Researcher: Which surface of the target does the binder cover?

Modeller: A patch of helix, strands and adjoining loops on the ribonuclease P protein component from a Treponema endosymbiont of Eucomonympha sp. Every structure and binding effect described here is predicted by computation, not measured.

Researcher: The target sequence is: MQRRQVYVKTGPFTCSERIGSSDAIQTLYRKGRQVRVDGAKLFSLQNGQEINRICFTLKRKYGNAVQRNKAKRLGREVYRLTRAELKRGYDLLLLVYPGNDTFHVRHEQFRLLCKKAGLFNA

The starting design, a 64-residue minibinder, is: NEDEADERLKDRLVNLLMESEKHGFITKKEAKRIMDAYMDADPDEARKIVRDLSKYLKEQLAKQ

Predicted structure:
């Protein structure tokens, strides 16, 4: 059992951290850096702002509504727990595939994707 | 490596989409649909999408 780190959480995932437009998502696809691991992809592109924004997406036919809602909640939680370690000013899109959707697995997937994308602070 | 190959494949798709749109062979809506399908695809399916679009573009150019 891992020792709990002592953090003061800054709050929930906010609206300002969401990518809200189809055009911004298409730009991220066309110009962004793509990295992948088994079970997930990450796209990243500098956005010229002071904060990161993220979109959580699921592969088509990921599962039923319950499974989709769980996957999105896990993605938000994994991001919230990792974001303080990341470089600022990026638009991100996380695409997850059906599979082992436990917190531990999704957390490891996201951290490896961020490492491959060079998003961790030095 | 695999990431560089993935980047090359995506760049190829983007160029094919731009060229096909420029000639009027596909609409903006169709280009977005193809991009979304590519992003959702596993590696084998992604390669097939690029090959199919490349073939389509060549066929359309040959008809001009």
């Amino acid at each position: 059992m891992q020792r709990r780190q002592v953090y003061v959480k800054t709050g929930p995932f906010t609206c300002s951290e969401r990518i809200g437009s189809s055009d911004a998502i298409q730009t991220l696809y066309r110009k962004g850096r793509q990295v992948r691991v088994d079970g997930a992809k990450l796209f990243s592109l500098q956005n010229g702002q002071e904060i990161n924004r993220i979109c959580f997406t699921l592969k088509r036919k990921y599962g039923n509504a319950v499974q989709r809602n769980k996957a999105k909640r896990l993605g938000r939680e994994v991001y919230r727990l990792t974001r303080a370690e990341l470089k600022r000013g990026y638009d991100l899109l996380l695409l997850v595939y059906p599979g082992n959707d436990t917190f531990h697995v999704r957390h490891e997937q996201f951290r490896l994707l961020c490492k491959k994308a060079g998003l961790f602070n030095a | 490596n695999e990431d560089e190959a993935d980047e090359r494949l995506k760049d190829r798709l983007v160029n094919l989409l731009m060229e096909s749109e420029k000639h009027g062979f596909i609409t903006k809506k169709e280009a977005k649909r193809i991009m979304d399908a590519y992003m959702d695809a596993d590696p084998d399916e992604a390669r097939k999408i690029v090959r199919d679009l490349s073939k389509y573009l060549k066929e359309q150019l040959a008809k001009q």

What comes of E2R/D6V/P43D, in the binder's first and third helices?

Modeller: The modelled interaction gets weaker. The first helix loses two acids and the third gains one, but neither design settles convincingly on the target, so contacts can't say why. The starting design remains the current lead.

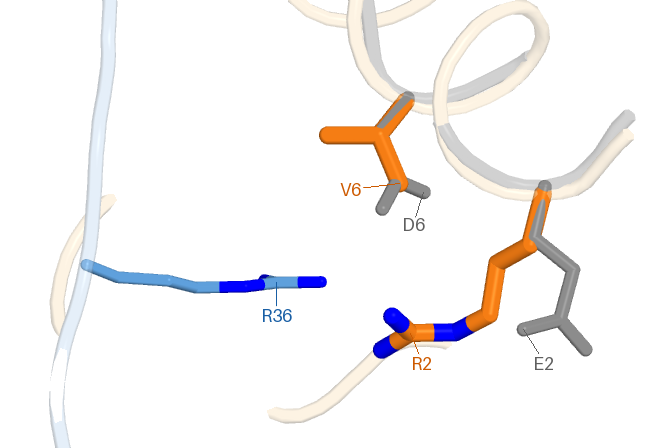
D6V and E2R near target Arg36, with the old binder laid onto the new pose, old side chains in gray, new ones in orange and target residues in blue. In every panel, a dashed line is a polar contact in that particular model; some don't hold up in repeat predictions, and the text doesn't count them.

Researcher: And E7Y/M18D/M35I, across the first two helices?

Modeller: By the model, binding is about as likely as before. There is still no reliable placement to interpret, and the swaps aren't kept.

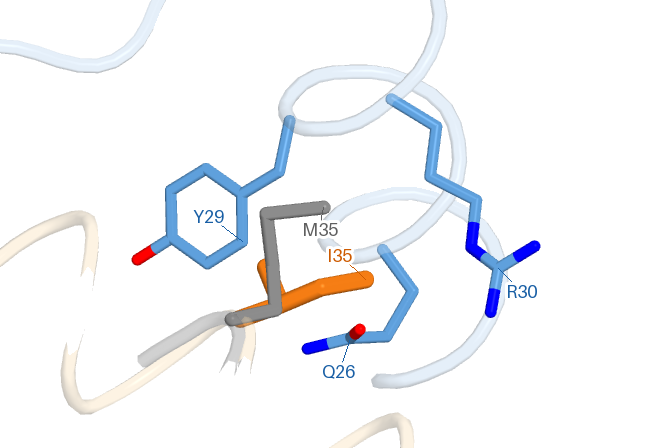
M35I with target Gln26, Tyr29 and Arg30.

Researcher: What about K10L/V14I, in the first helix?

Modeller: That design is less likely to bind, by the model, and is dropped. It loses a positive charge and gains hydrophobic bulk, but its position is too uncertain to blame any contact.

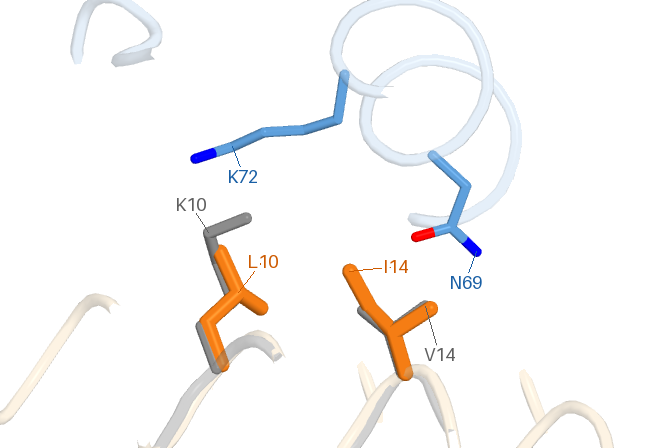
K10L and V14I near target Asn69 and Lys72, with the old binder laid onto the new pose.

Researcher: What does A31G do in the second helix?

Modeller: It strengthens the modelled interaction, making this the current lead. The binder now has a credible placement, with its Gly31 just grazing target Arg30. Removing the methyl group may make room for that arginine, though there is no dependable earlier structure to compare.

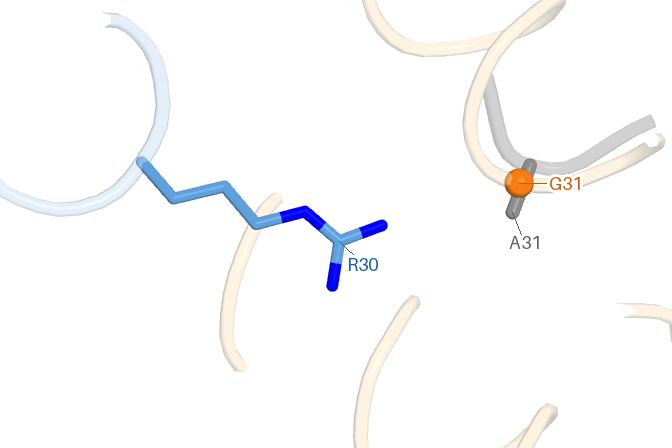
A31G beside target Arg30.

Researcher: How does D6E/E21R/D40N fare, in the first two helices?

Modeller: Predicted binding weakens, so the current lead stays. In that lead, binder Asp6 and Glu21 form salt bridges with target Arg36 and Arg30 respectively, while binder Asp40 lies against target Arg60 and hydrogen-bonds through its backbone to target Lys59. The variant has no clear placement. An arginine facing target Arg30 could be repelled, but this step doesn't separate the swaps.

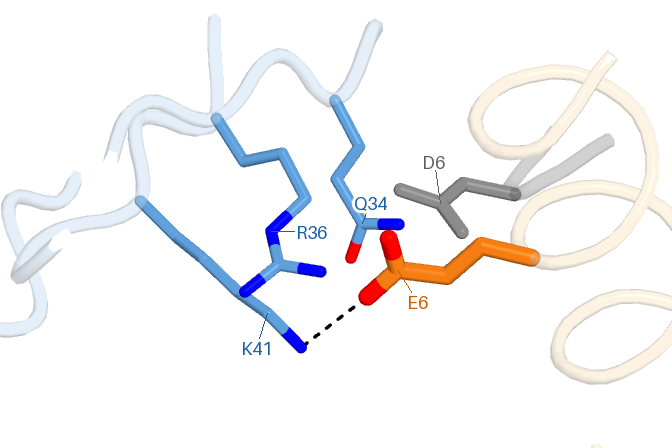
D6E with target Gln34, Arg36 and Lys41.

Researcher: And V14Y/M39W, an aromatic ring in each of those helices?

Modeller: The model makes this one less likely to bind, and it is set aside. Binder Val14 rests against target Arg30, and binder Met39 against target Tyr29 and Phe43. With both enlarged, the placement becomes uncertain, perhaps because one or both rings crowd the interface.

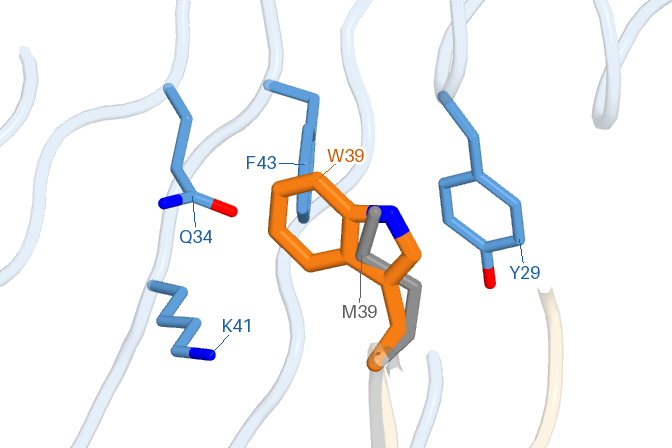
M39W with target Tyr29, Gln34, Lys41 and Phe43, the variant laid onto the earlier design's pose.

Researcher: What about D42E, in the loop before the third helix?

Modeller: The modelled interaction is essentially unchanged. Binder Asp42 only brushes target Lys59, whereas the longer glutamate reaches it to form a salt bridge. The cost of shedding water and restraining two flexible side chains may cancel the attraction. The current lead keeps aspartate.

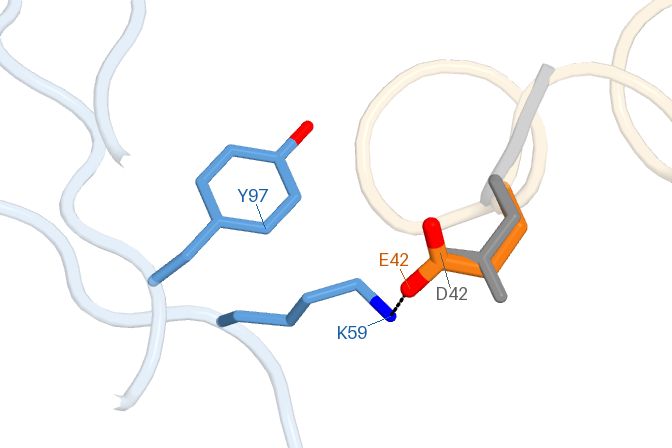
D42E with target Lys59 and Tyr97.

Researcher: And S20N, in the first helix?

Modeller: Predicted binding stays about level. Neither serine nor asparagine keeps up a contact with the target, which probably explains the indifference. Serine stays.

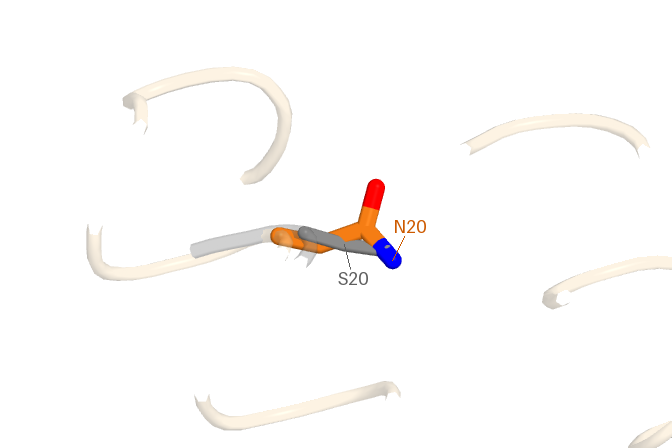
S20N, with no target residue near enough to draw.

Researcher: What happens with D6F, in the same helix?

Modeller: The modelled interaction weakens, and the swap is discarded. Binder Asp6 both lies against target Arg36 and pairs with its charge. Phenylalanine is bulky and can't form that salt bridge, and either fact could explain why the binder no longer finds a clear placement.

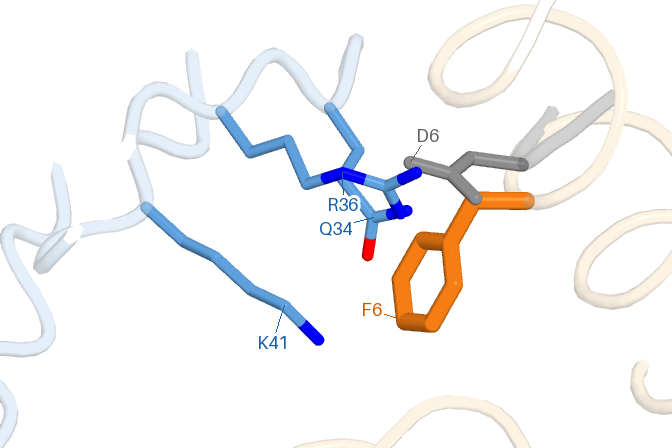
D6F with target Gln34, Arg36 and Lys41, the variant laid onto the earlier design's pose.

Researcher: And D6E by itself?

Modeller: It is about as likely to bind as the current lead, by the model, and isn't adopted. Binder Glu6 keeps the contacts with target Arg36, adding a salt bridge to target Lys41 and a hydrogen bond to target Gln34. Elsewhere, binder Asp3 pairs with target Arg36, and the backbones of binder Met39 and Ala41 bond to target Lys59, but binder Glu7 loses its hydrogen bond to the backbone of target Gln34. Either acid seems to serve, which suggests that the setback with D6E/E21R/D40N involves the other two swaps.

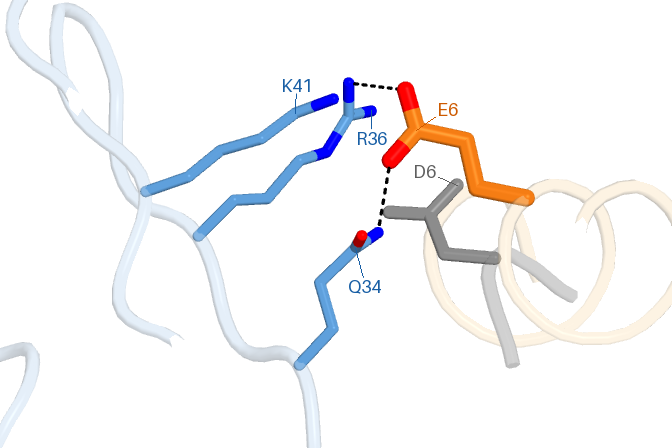
D6E alone, with target Gln34, Arg36 and Lys41.

Researcher: What does M35Q do, in the second helix?

Modeller: Binding becomes less likely, by the model, so methionine stays. Binder Met35 nestles against target Gln26, Tyr29 and Arg30, and with glutamine there is no trustworthy placement. The side chains are similar in size, so the likely trouble is a polar amide where the tyrosine ring and its neighbours' carbon chains favor something hydrophobic.

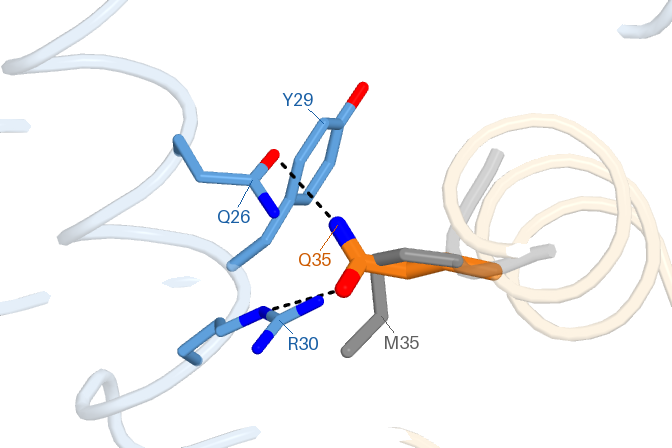
M35Q with target Gln26, Tyr29 and Arg30.

Researcher: How about K28Y/M39V, at opposite ends of that helix?

Modeller: The modelled interaction gets much stronger, and both swaps enter the current lead. Binder Lys28 has no lasting contact, while tyrosine there lightly touches target Asp23, Gln26 and Arg30. Binder Val39 keeps methionine's packing against target Tyr29 and Phe43, and adds a hydrogen bond from its backbone to target Lys41. Binder Asp40 gains a salt bridge to target Lys59, as binder Lys32 loses one to target Asp23. The compact valine may let the helix sit closer, but this step can't credit either swap alone.

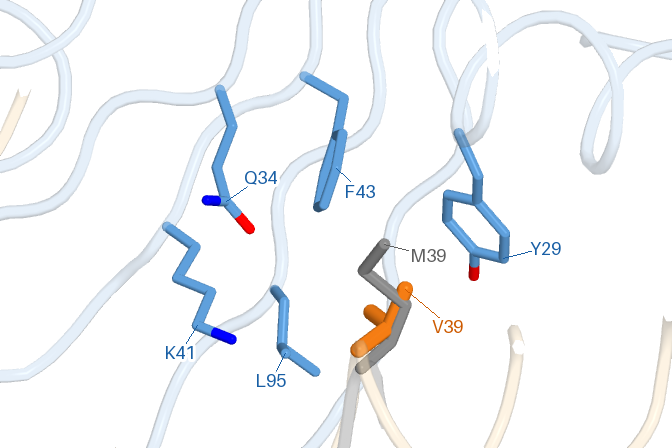
M39V with target Tyr29, Gln34, Lys41, Phe43 and Leu95.

Researcher: What follows from Y28R?

Modeller: Little changes in predicted binding, and the current lead keeps tyrosine. Its light contacts give way to an arginine near the like charge of target Arg30. Possibly offsetting that, binder Lys32 regains its salt bridge to target Asp23, and binder Glu7 settles against target Gln34. The ring appears dispensable, which hints that valine matters more in the previous step.

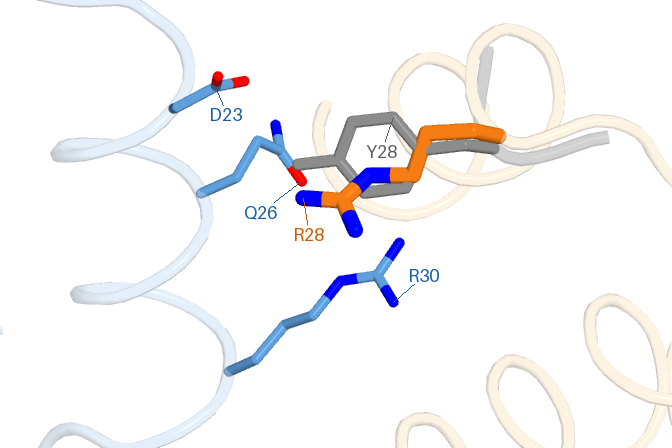
Y28R with target Asp23, Gln26 and Arg30.

Researcher: And D6S/E7A, in the first helix?

Modeller: That pair weakens the modelled interaction and isn't kept. Binder Ser6 hydrogen-bonds to target Gln34 but gives up aspartate's packing and salt bridge with target Arg36. Binder Ala7 lacks glutamate's hydrogen bond to the backbone of target Gln34. Removing two acids beside a basic strand plausibly costs more than serine recovers.

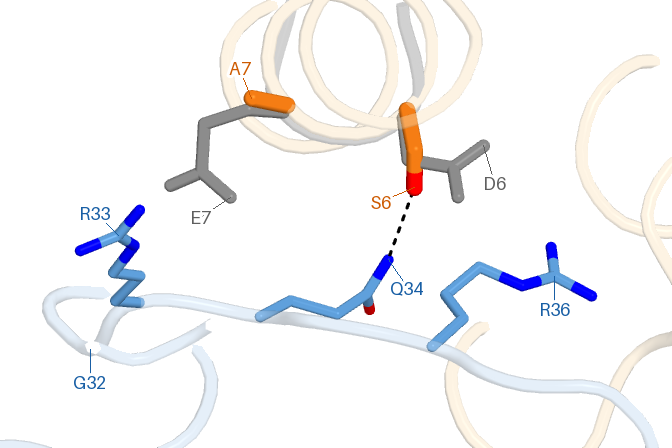
D6S and E7A with target Gly32, Arg33, Gln34 and Arg36.

Researcher: What about E7L/L17I/Y28W, across the first two helices?

Modeller: By the model, it is far less likely to bind, so the current lead stands. Binder Leu7 loses the hydrogen bond to target Gln34 and finds no steady replacement. Binder Ile17 only skims target Arg30, where leucine packs against it, while binder Trp28 comes to rest on target Gln26. Losing binder Glu7 is common to this step and the previous one, making it a suspect, though neither isolates it.

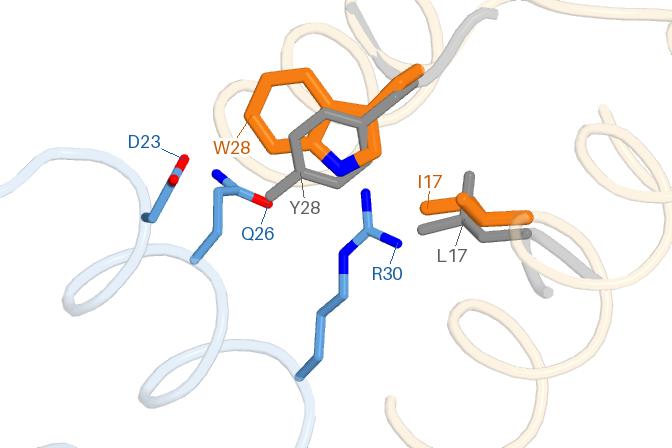
Y28W and L17I with target Asp23, Gln26 and Arg30.

Researcher: And K10R/D36H/D40I, in the same two helices?

Modeller: The modelled interaction gets stronger, and this becomes the current lead. Binder Arg10 keeps lysine's hydrogen bonds to the backbones of target Tyr29 and Gly32, and its packing against target Gln34. It leaves target Phe43, and lies along target Arg30 instead of bonding to its backbone. Binder His36 trades aspartate's hydrogen bond to target Gln26 for both a hydrogen bond and packing with target Tyr29. Binder Ile40 gives up the salt bridge to target Lys59 but lies against it and target Arg60, bonding backbone to backbone with the latter.

Elsewhere, binder Glu2 and Asp3 gain contacts along the target strand at Val35 and Arg36, while binder Asp6 loses its packing there and binder Val39 its bond to target Lys41. Closer packing on the target's ring and long side chains may explain the gain, but each swap's share is unknown.

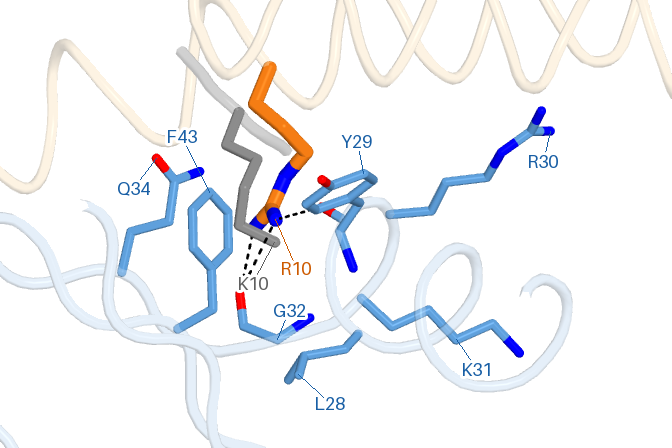
K10R with target Leu28, Tyr29, Arg30, Lys31, Gly32, Gln34 and Phe43.

Researcher: Which design comes out best overall?

Modeller: The one carrying K10R/K28Y/A31G/D36H/M39V/D40I. It has a confidently predicted interface and, by the model, is far more likely to bind than the start. Its sequence is: NEDEADERLRDRLVNLLMESEKHGFITYKEGKRIMHAYVIADPDEARKIVRDLSKYLKEQLAKQ

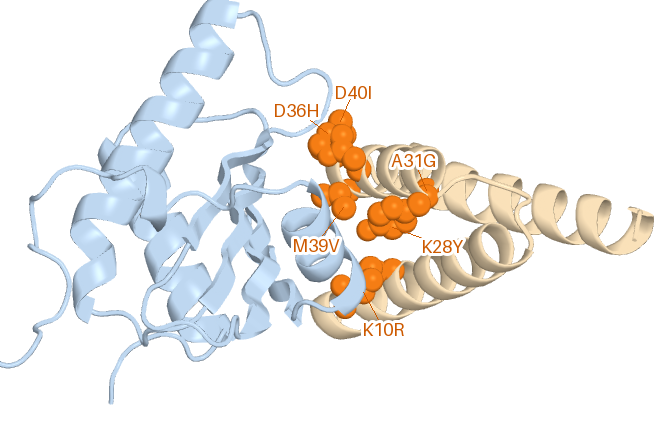
The whole final complex, with the target in pale blue, the binder in pale orange and side chains that differ from the start as orange spheres.

Researcher: So what does this target want from a binder?

Modeller: The predictions favor acids facing its basic residues, around a snug hydrophobic centre. On the binder's first helix, Glu2 and either acid at position 6 meet target Arg36, while binder Asp3 and Glu21 pair with target Lys116 and Arg30 respectively. The long polar side chains of binder Glu7 and Arg10 hydrogen-bond to the target's backbone. From the third helix, binder Glu45 pairs with target Arg60.

On the binder's second helix, they favor tiny Gly31, hydrophobic Met35 and compact Val39, the last two against target Tyr29. Binder His36 joins them there and binder Ile40 covers the target's Lys59 and Arg60 loop, though these two and binder Arg10 are supported only as a group. Binder Lys32 meets acidic target Asp23.

The predictions disfavor glutamine at binder position 35 and phenylalanine at 6. Combined swaps also caution against removing the acids at 6, 7 and 21, or putting large rings at 14 and 39. An extra salt bridge alone, as at binder position 42, need not improve predicted binding.